The target is a bacterial 3-dehydroquinate dehydratase.

Target sequence: MKILIINGPNINMLGIREKHIYGTTAYDDMCRYIKEKSENLADVEIVQSNIEGEIINYIQWAYGKYDGIVINPGAYTHYSIAIYDALMAVQIPTVEVHISNIHKREEFRHKSVTAAACIGQISGFGIYGYIMAIMALINNSENS

Starting minibinder sequence: MTKRARKALIEAAEEEIALLIKLGLKRVVALDEDEEGRPYVAVYVGGKLIKKIYPKPEELIDN

Computed backbone of the complex, before any changes:
Amino acid sequence: MKILIINGPNINMLGIREKHIYGTTAYDDMCRYIKEKSENLADVEIVQSNIEGEIINYIQWAYGKYDGIVINPGAYTHYSIAIYDALMAVQIPTVEVHISNIHKREEFRHKSVTAAACIGQISGFGIYGYIMAIMALINNSENS
Amino acid sequence: MTKRARKALIEAAEEEIALLIKLGLKRVVALDEDEEGRPYVAVYVGGKLIKKIYPKPEELIDN
Repeated sequence: MKILIINGPNINMLGIREKHIYGTTAYDDMCRYIKEKSENLADVEIVQSNIEGEIINYIQWAYGKYDGIVINPGAYTHYSIAIYDALMAVQIPTVEVHISNIHKREEFRHKSVTAAACIGQISGFGIYGYIMAIMALINNSENS
Repeated sequence: MTKRARKALIEAAEEEIALLIKLGLKRVVALDEDEEGRPYVAVYVGGKLIKKIYPKPEELIDN
């Protein structure tokens, strides 16, 4: 199963202030962790963009090439009809992920426009939420 | 939260996602804490909280 992971705005800033100490960013470590933990589960590619149109292009590029999408749209979660429309257009099974629990944050973060195009949402499990999303996509493909 | 509790809640969340996808219901699973700081998995369907899953008492203590 081929899965594309799309990380939206500011996800690449994870742990940036500790970069000098560790020689890599926490984001780099997250991507390595996801690839290592998913090695025997799926063929995973990870991309990141702060630009809404680039995220849309990645979604479109996945059409006919990937069997599943894991998306963390960052702040676009709450208002991007364009990302929602792209996910609806490609009809690739998609799970939305948030590292922190968006339901405990500001009121305006409780709602996800993009989740309506997804088969589910996983929130607040940290980086492991990406692995949970991969397993959910595998489970979904086996139950169709 | 203890390692045992975290593992148990992850497993419970994975079971909930698998079940709810099988039933064709779009769902949200979120790791949360109650007023007393007890961790639990919250399950939402259609924006409505339908279930809270807490660790067993023995899972609140690491070995």

All structures and binding outcomes described here are computed predictions rather than measurements.

## Variant 1: E14M and I21E

Mutating the binder's first helix with E14M and I21E is predicted to be strongly beneficial, and this variant replaces the starting design as the reference. Met14 gives up the hydrogen bond that Glu14 makes to the target's Tyr128 but still rests against its Met132 and Met135, plausibly a better home for an uncharged side chain. Glu21 trades the packing of Ile21 against the target's Ile119 and Asn140 for hydrogen bonds to Asn143 and the Asn140 backbone. Either mutation could account for the gain.

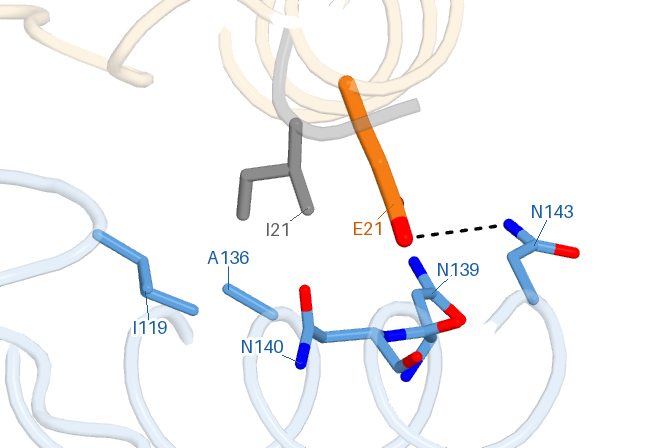
I21E near the target's Ile119, Asn140 and Asn143, with the old side chain gray, the new one orange and target residues blue. Each close-up shows one of several predicted models, with close polar atoms joined by dashes; the text counts only contacts that most of the models share.

## Variant 2: A13Y and I17W

With A13Y and I17W, the binder ranks far worse than the reference. These helix positions normally lie against the target, Ala13 on Phe125 and Ile17 on Ile122. The variant has no reliable docked structure, so its contacts are unknown, but two large aromatic rings may simply not fit there.

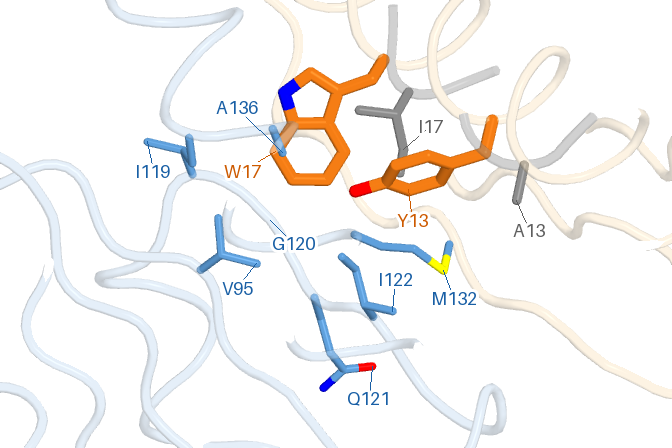
I17W and A13Y with the target's Ile122, Met132 and Ala136.

## Variant 3: A13M and I17A

The combination of A13M and I17A is predicted to be very harmful, and the binder again cannot be placed with confidence. Methionine may crowd the target's Phe125, while alanine probably leaves a gap over its Ile122. Enlarging Ala13 is common to this variant and the previous one, though it is not tested alone.

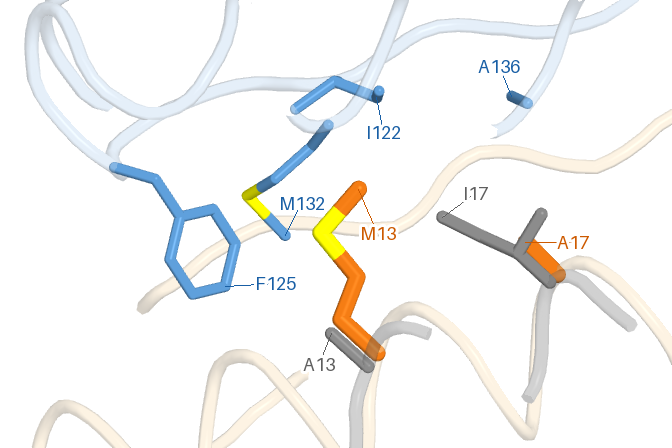
A13M and I17A beside the target's Ile122 and Phe125.

## Variant 4: R6Q and E21D

Introducing R6Q and E21D gives a binder that underperforms in silico. Both helix side chains become shorter and lose a hydrogen bond. Arg6 reaches the backbone of the target's Phe125, whereas Gln6 finds no lasting partner, and Asp21 keeps the bond to the target's Asn143 but not to the Asn140 backbone. The binder's Ile10 also leaves Phe125, so Arg6 may help seat this end of the helix.

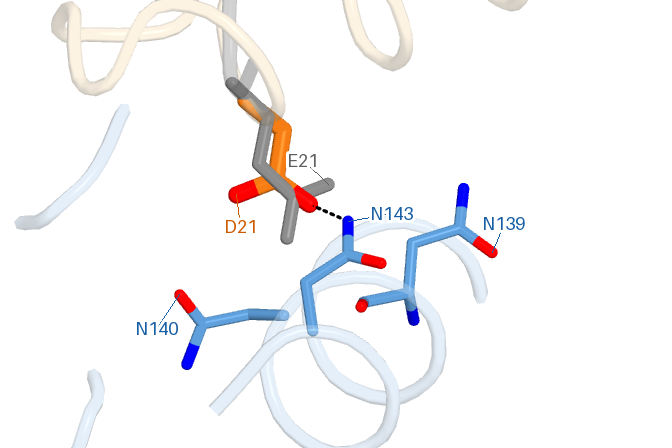
E21D near the target's Asn139, Asn140 and Asn143.

## Variant 5: V28H and V29Y

V28H and V29Y, in the binder's first strand, are together predicted to be highly deleterious. In the reference, Val28 leans on the target's Gln121, while Val29 pairs its backbone with Gln121 and Ser123 and sets its side chain against Ile122 and Phe125. No dependable binding mode emerges for the variant. Valine suits β-strands, and bulkier rings could keep the two backbones apart.

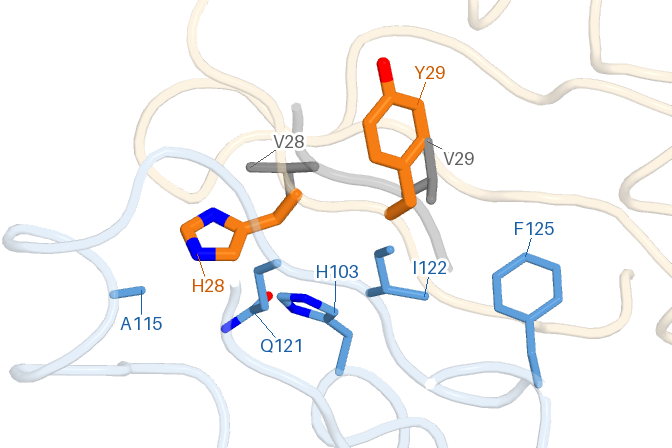
V29Y and V28H laid onto the reference pose, near the target's His103, Gln121, Ile122 and Phe125.

## Variant 6: A13R and L31W

The variant carrying A13R and L31W ranks far worse. Both original residues touch the target's Phe125, and Leu31, on the binder's first strand, also covers Gly124 and pairs with the Ser123 backbone. The variant's placement is too uncertain to interpret, but a long, charged arginine and a broad tryptophan could each overfill this nonpolar spot.

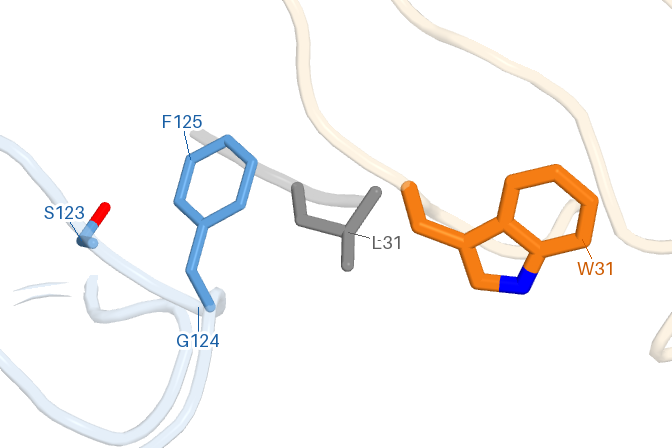
L31W superimposed on the reference pose, beside the target's Ser123, Gly124 and Phe125.

## Variant 7: I10V and P55V

Pairing I10V with P55V is predicted to be very harmful. Val10 keeps the contacts of Ile10 with the target's Phe125 and Tyr128 and adds Met132, while loop position 55 has no stable target contact before or after. Elsewhere, the binder's Glu21 loses its bond to the Asn140 backbone and Val29 leaves Phe125. These shifts hardly explain so large a drop; losing a rigid proline may unsettle the binder's own fold.

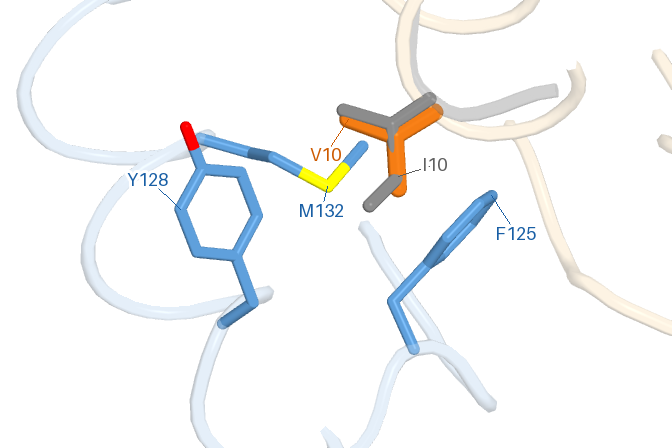
I10V against the target's Phe125, Tyr128 and Met132.

## Variant 8: L31N and D32Q

With L31N and D32Q, the binder underperforms badly in silico. Asn31 preserves the strand pairing and even adds hydrogen bonds to the target's Asn101 and Gly124, but it puts a polar amide against Phe125. Gln32 only rests on Asn101, losing the hydrogen bond that Asp32 makes there and its salt bridge with the target's Lys104. Farther away, the binder's Glu21 and Arg27 lose hydrogen bonds. The new bonds seem a poor exchange for a nonpolar contact and a charge pair.

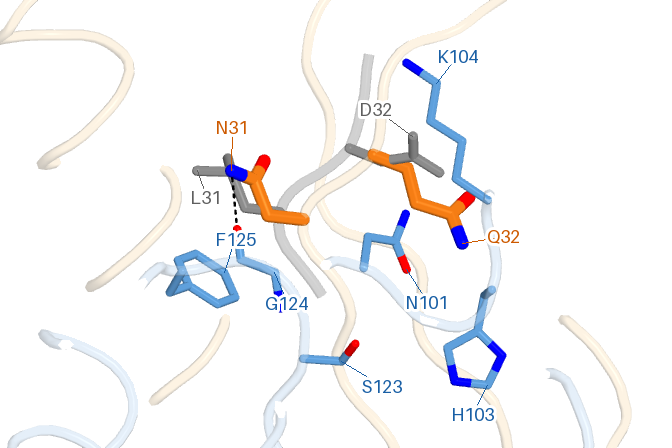
L31N and D32Q among the target's Asn101, Lys104, Gly124 and Phe125.

## Variant 9: I10V and L31Y

I10V combined with L31Y is predicted to be strongly deleterious. Tyr31 still pairs with the target's Ser123 and covers Gly124 and Phe125, but Val10 now touches Tyr128 and Met132 without reaching Phe125. The binder's Val29 also loses that ring. The larger tyrosine may disturb how its neighbors gather around Phe125, although the two mutations cannot be separated here.

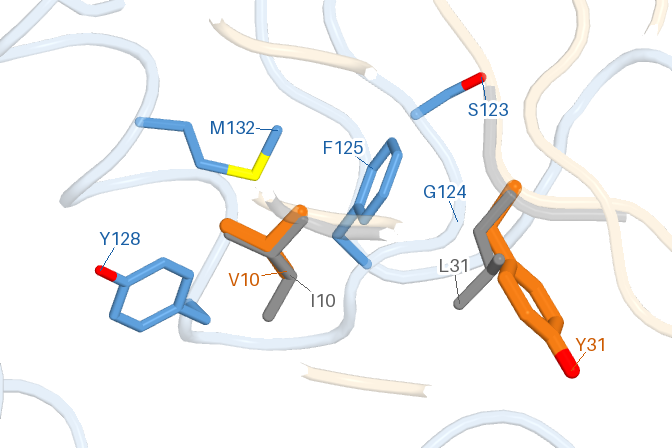
L31Y and I10V around the target's Gly124, Phe125, Tyr128 and Met132.

## Variant 10: V29D and L31G

Making V29D and L31G yields a variant that ranks far worse, with no trustworthy model of the complex. The mutations remove two nonpolar side chains from the strand that pairs with the target. Aspartate would likely bury a charge by the target's Ile122, glycine offers Phe125 no side chain, and both tend to weaken β-strands.

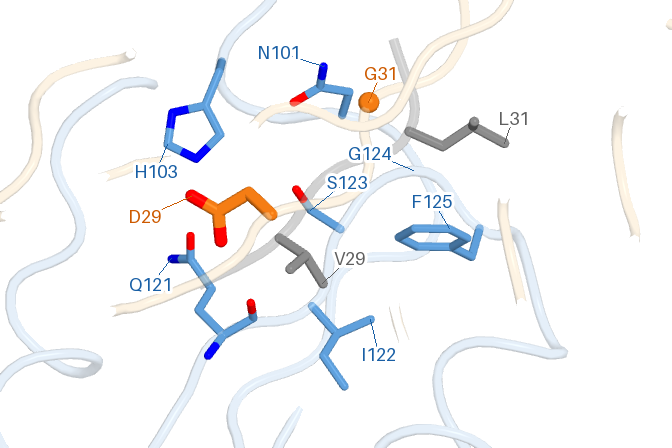
V29D and L31G overlaid on the reference pose, near the target's Ile122, Ser123 and Phe125.

## Variant 11: K22R and R27F

K22R with R27F is predicted to be helpful, and both mutations are carried forward in a new reference. Arg22, on the helix, only grazes the target's Asn143, where Lys22 has no regular contact. The larger change is on the first strand. Phe27 gives up the side-chain hydrogen bonds of Arg27 to the target's Ile119 backbone and Asn140, but keeps the backbone pairing with Ile119 and Gln121 and nestles among Val95, Ile119, Gly120, Gln121, Ile122 and Ala136.

Filling this largely nonpolar pocket is the likelier source of the gain, though neither mutation is tested alone. Meanwhile, the binder's Glu21 exchanges its hydrogen bonds for packing on Ala136 and Asn140.

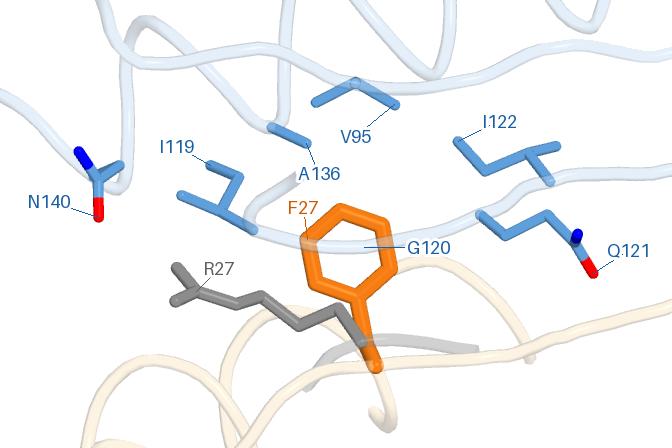
R27F among the target's Val95, Ile119, Gly120, Ile122 and Ala136.

## Variant 12: A18R and A30D

Adding A18R and A30D is predicted to be neutral, so the reference stands. Both alanines only skim the target. Arg18, on the helix, now lies against the target's Asn139, and Asp30, on the strand, hydrogen-bonds to its His103, which loses contact with the binder's Tyr44. The gains and the loss may cancel.

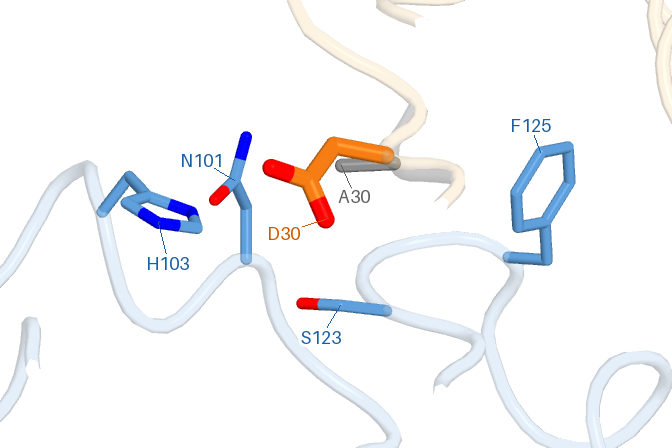
A30D near the target's Asn101, His103 and Ser123.

## Variant 13: I10V and E21V

The mutations I10V and E21V are predicted to be harmless, but bring no gain and are not kept. Val10 retains the contacts of Ile10 with the target's Phe125, Tyr128 and Met132. Val21 stays on the target's Asn140 but no longer reaches Ala136, so glutamate appears dispensable once Phe27 is present. The tolerance of Val10 also points to P55V and L31Y as the likelier causes of the earlier drops, although the reference has since changed.

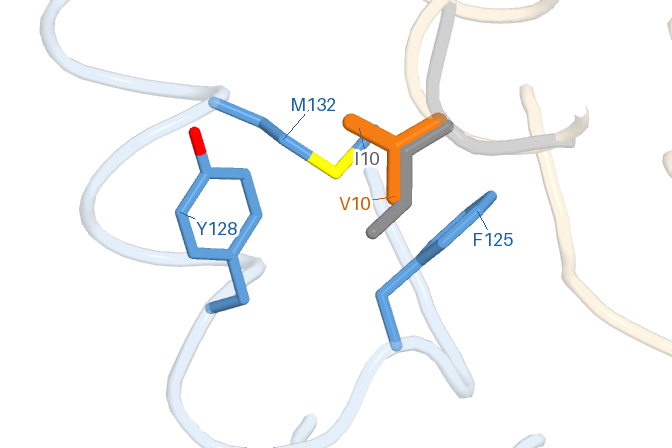
I10V beside the target's Phe125, Tyr128 and Met132.

## Variant 14: A18V and E33P

A variant with A18V and E33P ranks about level with the reference, which is retained. Val18 makes fuller contact with the target's Asn139 than alanine does, and Pro33 brushes the target's Lys104 just as Glu33 does. Both positions seem too peripheral to matter much.

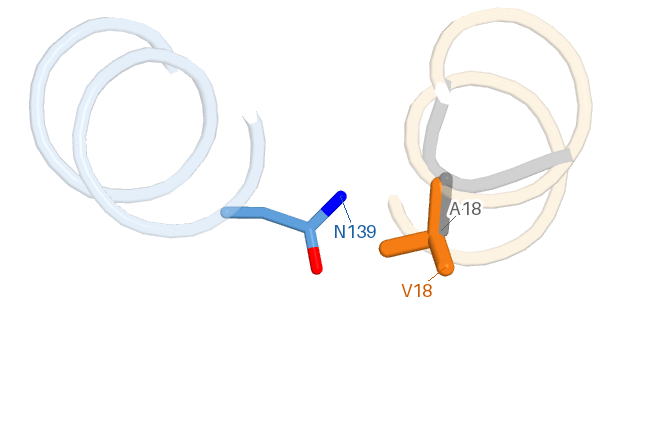
A18V next to the target's Asn139.

## Variant 15: A30V and Y44R

With A30V and Y44R, in silico performance is essentially unchanged, and neither mutation is adopted. Val30 settles against the target's Asn101, His103 and Ser123, which Ala30 scarcely reaches. On the second strand, Arg44 loses the contact of Tyr44 with His103. As with Asp30, one contact with this histidine may simply substitute for another.

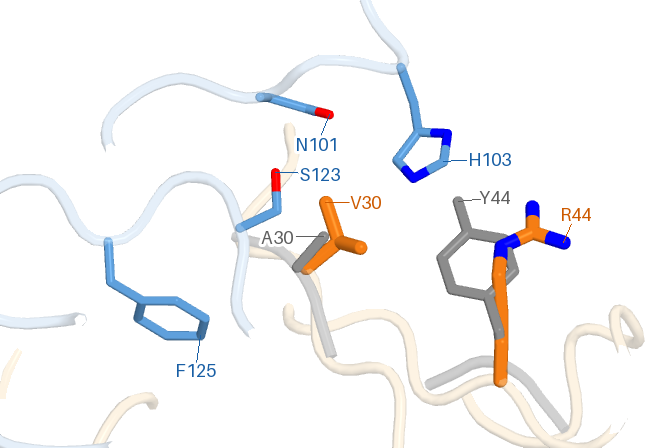
A30V and Y44R near the target's Asn101, His103 and Ser123.

## Variant 16: I17M and E33Q

I17M together with E33Q is predicted to be neutral, leaving the reference in place. Met17 stays on the target's Ile122 and swaps Ala136 for Met132, while Gln33 makes a backbone hydrogen bond to the target's Lys104. Position 17 thus seems to accept another medium-sized nonpolar residue.

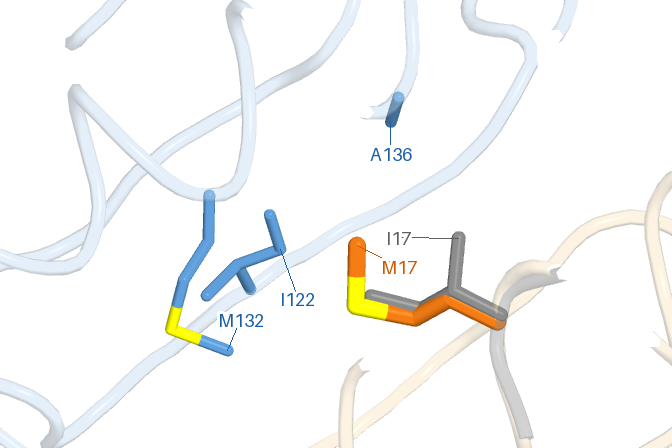
I17M among the target's Ile122, Met132 and Ala136.

## What the predictions favor

The best design overall is variant 11, carrying E14M, I21E, K22R and R27F. It ranks far better than the starting design, and its interface is predicted with confidence.

Final sequence: MTKRARKALIEAAMEEIALLERLGLKFVVALDEDEEGRPYVAVYVGGKLIKKIYPKPEELIDN

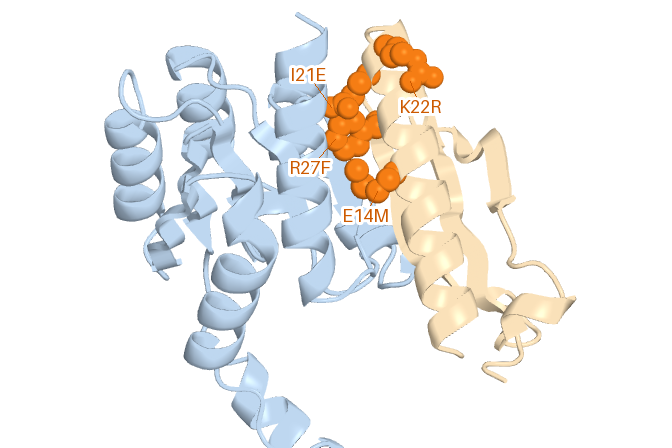
The final complex, with the target pale blue, the binder pale orange and the side chains that differ from the start as orange spheres.

The predictions favor a binder strand that pairs with the target's backbone at Ile119, Gln121 and Ser123 through positions 27, 29 and 31. Its preferred side chains are nonpolar: phenylalanine at 27 for the pocket by Val95 and Ile122, compact valines at 28 and 29, and leucine at 31 against Phe125.

Alongside it, the binder's helix covers the target's Ile122, Phe125, Tyr128, Met132 and Met135. The favored residues are isoleucine or valine at 10, a small alanine at 13, methionine at 14, and isoleucine or methionine at 17. Polar anchors flank this patch, with the binder's Arg6 bonding to the Phe125 backbone, Lys26 to the backbone of Ala115, Ala116 and Cys118, and Asp32 pairing with Lys104. Binder positions 18, 21, 30, 33 and 44 tolerate some change without predicted benefit.

Because the mutations come in pairs, individual blame is uncertain, but the predictions argue against enlarging Ala13, putting very large or very small residues at 17, placing bulky or polar residues at 29 and 31, and giving up Arg6, Asp32 or Pro55.